Nanobody variants against a bacterial four-helix bundle protein

The starting design was a 123-residue nanobody that sat with all three CDR loops against a largely helical surface of its target, a bacterial four-helix bundle protein. All structures and binding outcomes here were computed by a model, and none was measured.

Target: MESKVYDKAYKFAIRIVKGYKYLCETKQEYVLSKQLLRSGTSIGANIAEANGAISQADFRAKMSIAYKECLETKYWLSLLKDTNYIEERAFQSINDDAEEIGKMLWAILKTCQENTKNQKLITDNR

Starting binder: QLQLQESGPGLVKPSETLSLTCTVSGGSSLWFAYAWGWIRQPPGKGLEWIGHIDYDDTPTYNPSLENRVTISVDTSKNQFSLKLSSVTAADTAVYYCARESGSSSGPYYLDYRGQGTLVTVSS

The predicted pose of the binder on its target:
Amino acid sequence: MESKVYDKAYKFAIRIVKGYKYLCETKQEYVLSKQLLRSGTSIGANIAEANGAISQADFRAKMSIAYKECLETKYWLSLLKDTNYIEERAFQSINDDAEEIGKMLWAILKTCQENTKNQKLITDNR
Amino acid sequence: QLQLQESGPGLVKPSETLSLTCTVSGGSSLWFAYAWGWIRQPPGKGLEWIGHIDYDDTPTYNPSLENRVTISVDTSKNQFSLKLSSVTAADTAVYYCARESGSSSGPYYLDYRGQGTLVTVSS
Repeated sequence: MESKVYDKAYKFAIRIVKGYKYLCETKQEYVLSKQLLRSGTSIGANIAEANGAISQADFRAKMSIAYKECLETKYWLSLLKDTNYIEERAFQSINDDAEEIGKMLWAILKTCQENTKNQKLITDNR
Repeated sequence: QLQLQESGPGLVKPSETLSLTCTVSGGSSLWFAYAWGWIRQPPGKGLEWIGHIDYDDTPTYNPSLENRVTISVDTSKNQFSLKLSSVTAADTAVYYCARESGSSSGPYYLDYRGQGTLVTVSS
């Protein structure tokens, strides 16, 4: 799961960089495009940090940040679409990719939460 | 409005490489949002999908052709290309370039196609 989500997030980051260049070069949009670039590329960066985590708590914290960046990225995509900087078809395609990554991250975070509850239950029985 | 224009030699000798270029003009190309592909129609037969290249430069080819096909993109020239090696008379067809819409996790759909160019493989 983590390796699969990292690969998808990295490909998504490539797409975001290309979208950023389009917004700058073709639409002369330099402000919202930087927000999109930052949040969209941070998803994979935080997953990479999580893959190197030394504890379950550190792993969960980094995956949680990646999930938040995914939600923020969808916000910027919607705003760019609704302000006519990107067309509906392009938005739908990019947003669907972000949605899939978000679902994968959410599933990972849910598993981490269940493991923490199981560990606490075992400890409390002692 | 978006236009796709095929260019390249109309006659190719057997065993050589068929090479076509598609120039994308008008409308919004949005290279990061679409896949770009090639289809062909041999005389008297149906359409055959050859392959496409995605926004991340990842190609996908028809398995029946994959060992002979190369699709590449040059966004600085608004062009993408097809190379089909080791051609035979069976490769004689009308070749179309196309833009495909969809997402990486779902199916792609053809949304724009060029006028087509006849390529004949003959000595």

Numbering runs sequentially along each chain rather than by an antibody scheme. In CDR1, L30, F32, A33 and Y34 covered a patch around target Y22, E87 and A90. In CDR2, Y55 lay against target R15, and D57 formed a salt bridge with target K18. CDR3 hydrogen-bonded to target S93, D97 and E100 and placed R99 and D111 beside target R89. Each step made one swap in the incumbent, the best design so far.

Step 1 was Y55Q in CDR2, which I'd call a predicted winner for binding. Like tyrosine, glutamine rested on target R15 and made a backbone hydrogen bond with K18, but it also bonded to target S93, a plausible source of the gain. Binder F32, D56 and S103 picked up packing against target A90, I14 and S93 respectively, while binder A33 lost its backbone bond to target R15. This variant became the incumbent.

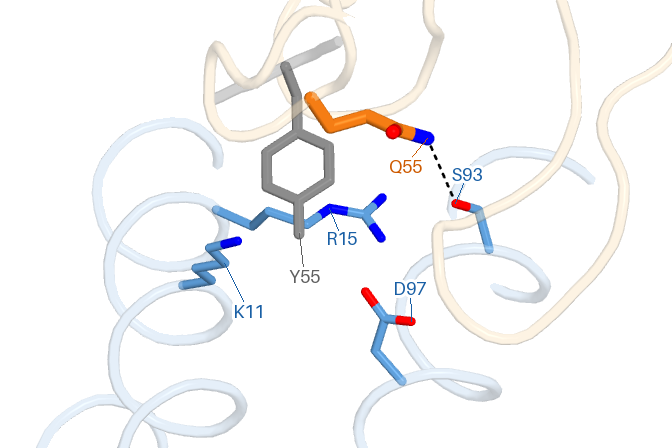
Y55Q, with the old side chain in gray, the new one in orange, and target K11, R15, S93 and D97 in blue. Each close-up shows one of several predicted models, with close polar atoms joined by dashes; the description keeps to bonds found in a majority of the models.

In step 2, the binder carrying S104Y showed a large loss of predicted affinity relative to the incumbent. This CDR3 serine had hydrogen-bonded to target K8. With tyrosine the binder could not be placed reliably, perhaps because the ring needed more room than the site offered.

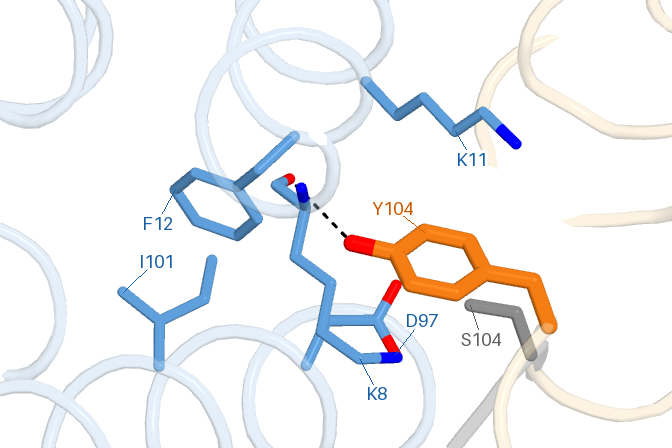
S104Y beside target K8, K11 and D97.

With A33D in step 3, the complex was predicted to be far looser than the incumbent's. The CDR1 alanine had sat against target A90, and the variant had no dependable pose. A small nonpolar contact is probably a costly place to put a charge.

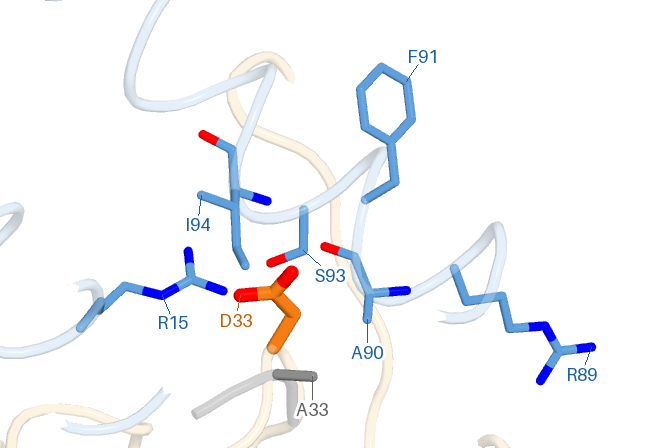
A33D laid onto the earlier design's pose, near target R15, A90 and I94.

Under F32I, step 4, modelled binding was much worse. The CDR1 phenylalanine had nestled among target K18, G19, Y22, A90 and I94, with a backbone bond to R15. No convincing complex emerged with isoleucine, whose shorter, branched side chain may not fill the hollow over target G19.

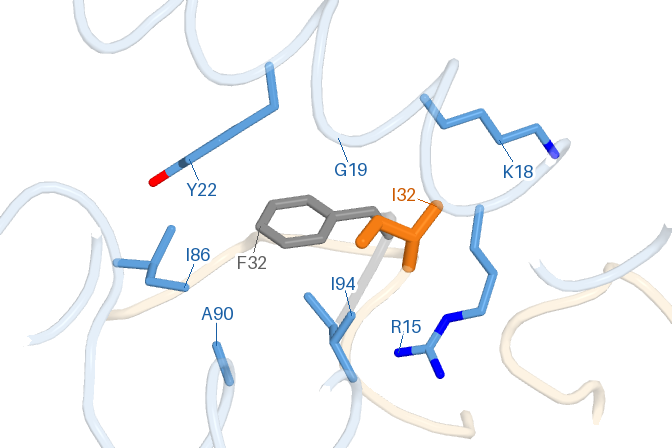
F32I among target K18, G19, Y22, A90 and I94.

Step 5, A33Q, I'd call a heavy loser for predicted binding. The model again failed to settle on an arrangement once the alanine facing target A90 was replaced. Since neutral glutamine fared as badly as aspartate, size seemed a better explanation than charge alone.

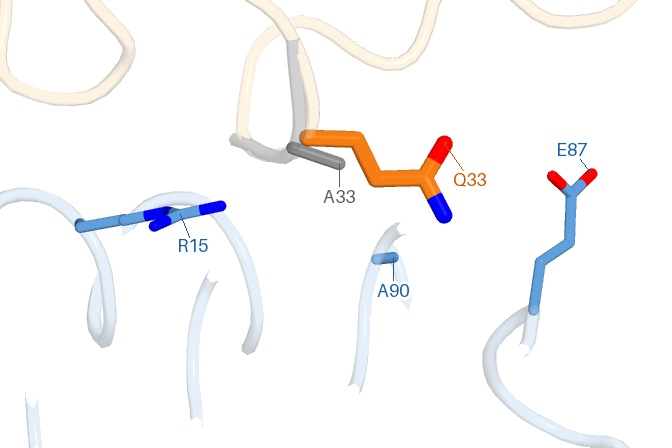
A33Q near target R15, E87 and A90.

Against the incumbent, D111Q in step 6 lost predicted affinity. The CDR3 aspartate had formed a salt bridge with target R89, which glutamine only grazed, so the negative charge probably mattered. Binder R99 moved away from that arginine, and binder S103 and S104 lost contact with target S93 and K8 respectively.

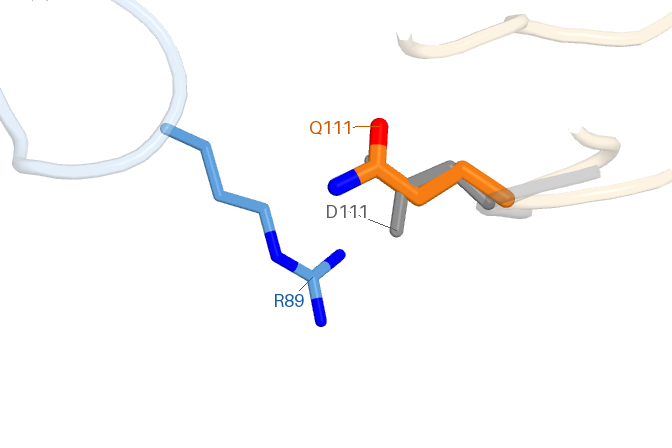
D111Q beside target R89.

The complex bearing R99W, step 7, was expected to be far looser. Binder R99 in CDR3 had stood close to the like-charged target R89, yet replacing it left no trustworthy pose. The contacts did not explain this, though tryptophan may have disturbed the loop's shape.

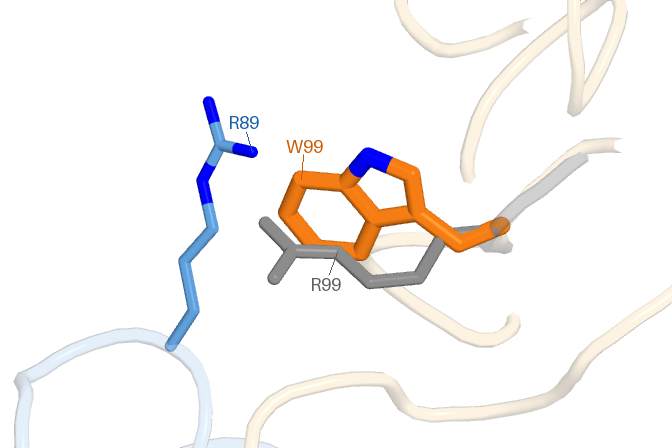
R99W laid onto the earlier design's pose, beside target R89.

Under D56N in step 8, computed binding was much worse. The CDR2 aspartate had leaned on target K11 and I14, and the variant could not be docked with confidence. Asparagine is nearly the same size but uncharged, which suggested that this lysine-bearing patch favored an acid.

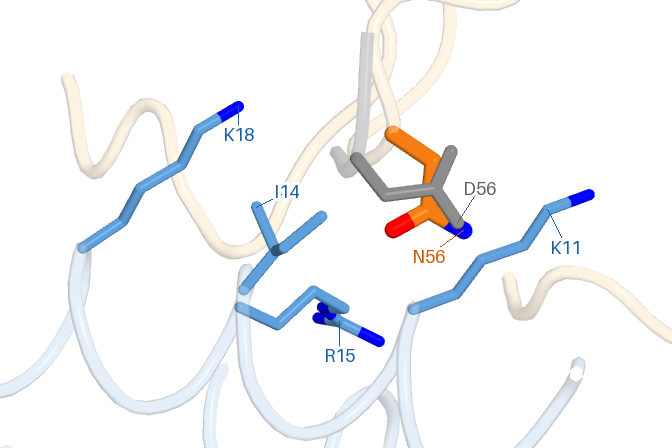
D56N near target K11, I14, R15 and K18.

I'd call step 9, S103K, a predicted loser by a wide margin. The CDR3 serine had touched target S93 and hydrogen-bonded to D97. Lysine might seem a good partner for that aspartate, but it gave no reliable complex, possibly because it was too long for so close an approach.

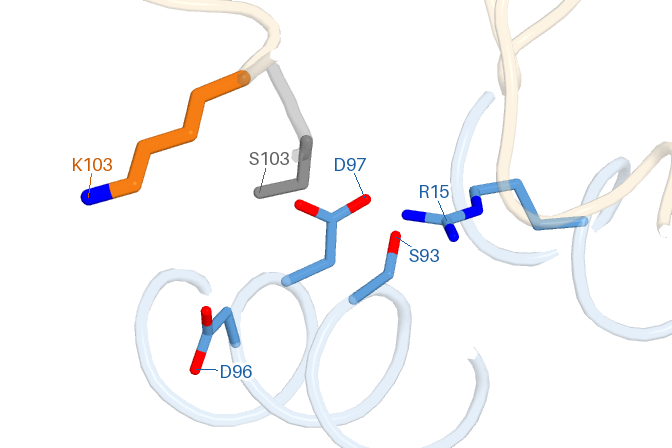
S103K near target R15, S93, D96 and D97.

In step 10, the binder carrying L30R showed a steep drop in predicted affinity. The CDR1 leucine had lain against target Y22 and E87, and with arginine the binder's placement became uncertain. Nonpolar packing on the tyrosine was apparently worth more than a possible salt bridge to the glutamate.

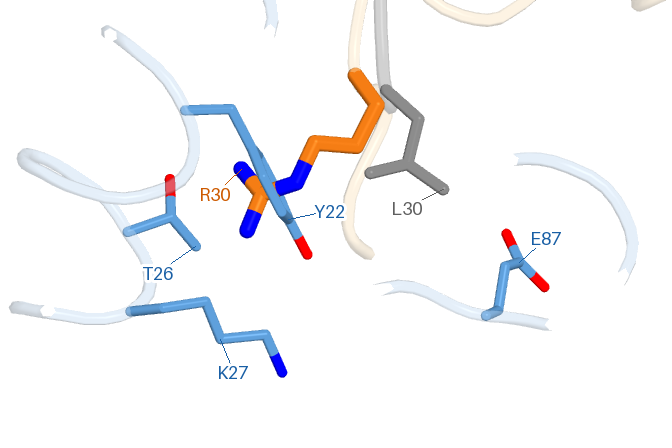
L30R laid onto the earlier design's pose, near target Y22, K27 and E87.

With G106S in step 11, the complex was predicted to be tighter than the incumbent's. The CDR3 glycine had made no lasting contact, whereas serine hydrogen-bonded to target D96. A hydroxyl suits a carboxylate, and replacing glycine may also have steadied the loop. The incumbent now carried Y55Q and G106S.

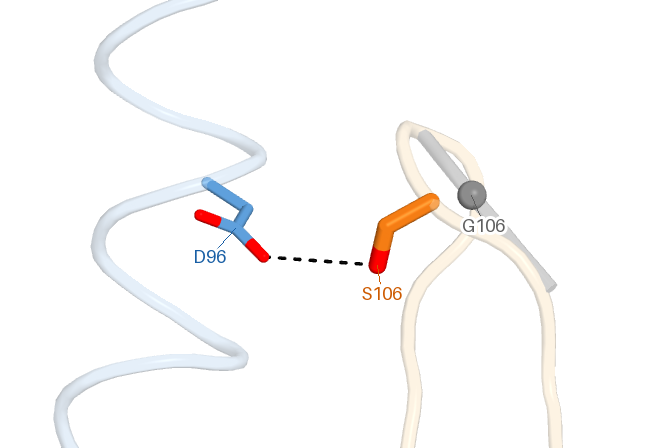
G106S beside target D96.

Under T58D, step 12, predicted binding was much worse. The CDR2 threonine had only brushed target K11. Aspartate formed a salt bridge with it, and binder S103 gained contact with target D96. However, binder F32 came off target A90, Q55 lost its bond to target K18, and D56 left target I14 and ended up near the like-charged target D97. The new bridge seemed to come at the expense of the surrounding fit.

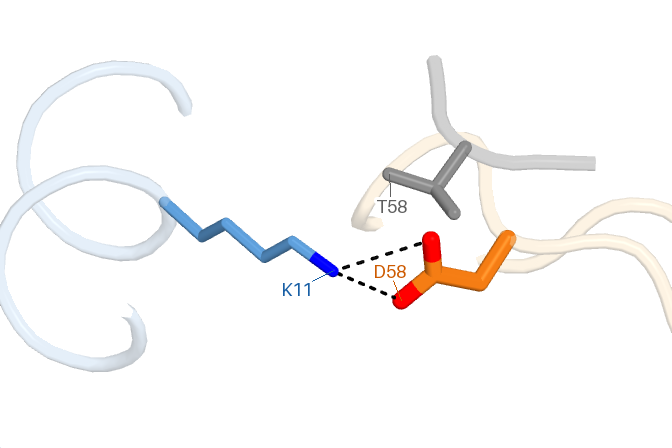
T58D beside target K11.

Step 13 was L30F, which I'd call a loser for modelled binding. Phenylalanine met target Y22 and E87 just as leucine had, so the contacts offered no explanation. Leucine's shape may simply have fitted better.

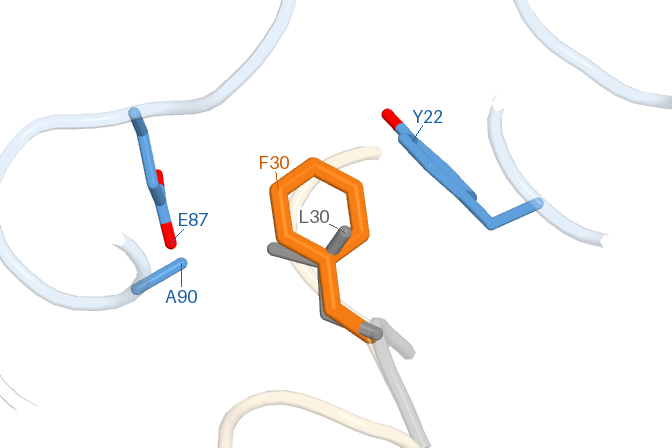
L30F near target Y22, E87 and A90.

Compared with the incumbent, D56E in step 14 showed about the same predicted affinity and was not kept. Glutamate stayed on target K11, traded I14 for R15 and approached the like-charged D97, while binder S105 lost its backbone bond to that aspartate. Taken with D56N, this suggested that charge mattered more here than length.

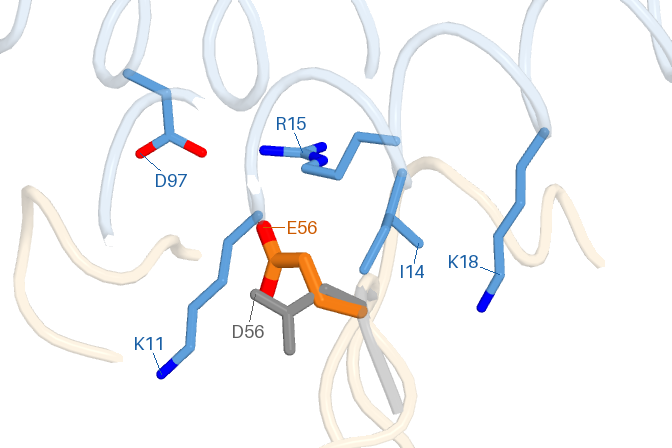
D56E among target K11, I14, R15 and D97.

The complex bearing S104G, step 15, was computed to be far looser. In the incumbent, this serine bonded to target K8 and D97. Glycine merely skimmed target D97 and E100, and binder S103 also lost its bond to D97. With tyrosine disfavored too, the position appeared to need a small side chain with a hydroxyl.

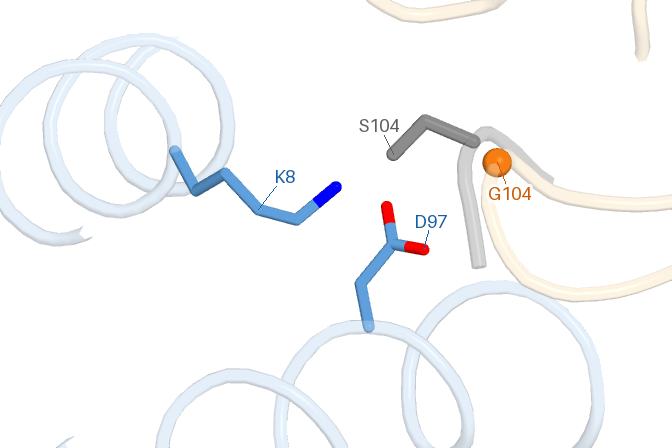
S104G beside target K8 and D97.

Under S103D in step 16, expected binding was much worse. The serine's hold on target S93 and D97 gave way to a glancing contact with R89. Binder Y34, Q55 and D56 also lost contact with target E87, S93 and I14 respectively. Repulsion from the target's acids may have contributed, but lysine's result pointed to a broader need for something small and neutral.

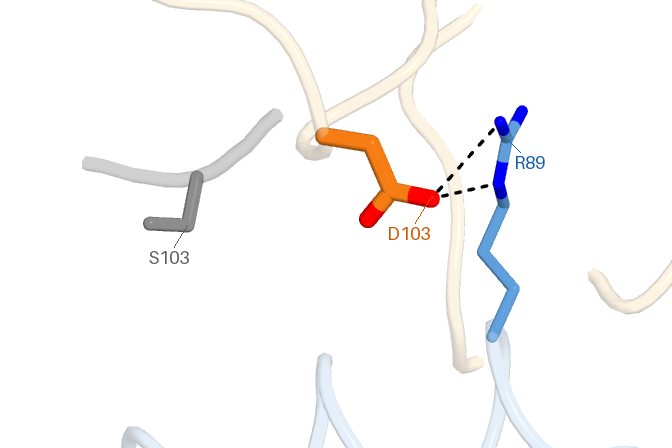
S103D beside target R89, with the old binder laid onto the new pose.

The best design overall carried Y55Q and G106S. It was predicted to bind far better than the start, with moderate confidence in the modelled interface.

Final binder: QLQLQESGPGLVKPSETLSLTCTVSGGSSLWFAYAWGWIRQPPGKGLEWIGHIDQDDTPTYNPSLENRVTISVDTSKNQFSLKLSSVTAADTAVYYCARESGSSSSPYYLDYRGQGTLVTVSS

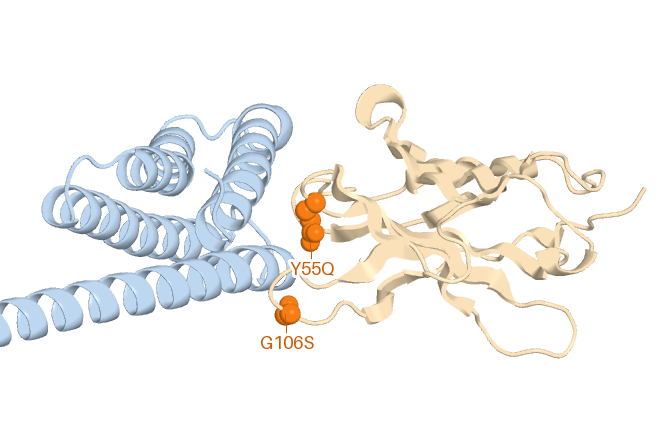
The final complex, with the target pale blue, the binder pale orange, and the side chains changed by Y55Q and G106S as orange spheres.

Against this target, the predictions favored a closely fitted nonpolar CDR1: leucine at 30 on target Y22, phenylalanine at 32 over target G19, and a small alanine at 33 against target A90. In CDR2 they favored glutamine at 55, reaching target S93, and an acid at 56 beside target K11. In CDR3 they favored serines at 103, 104 and 106, bonding along target K8, D96 and D97, with aspartate at 111 for target R89 and arginine over tryptophan at 99. Binder Y34, D57 and S105 also made polar contacts but were never varied. The predictions disfavored extra bulk at 30, 33, 103 or 104, a charge at 103, neutralizing 56 or 111, and losing the ring at 32 or the hydroxyl at 104. They also went against an acid at 58, where a new salt bridge came with the loss of established contacts.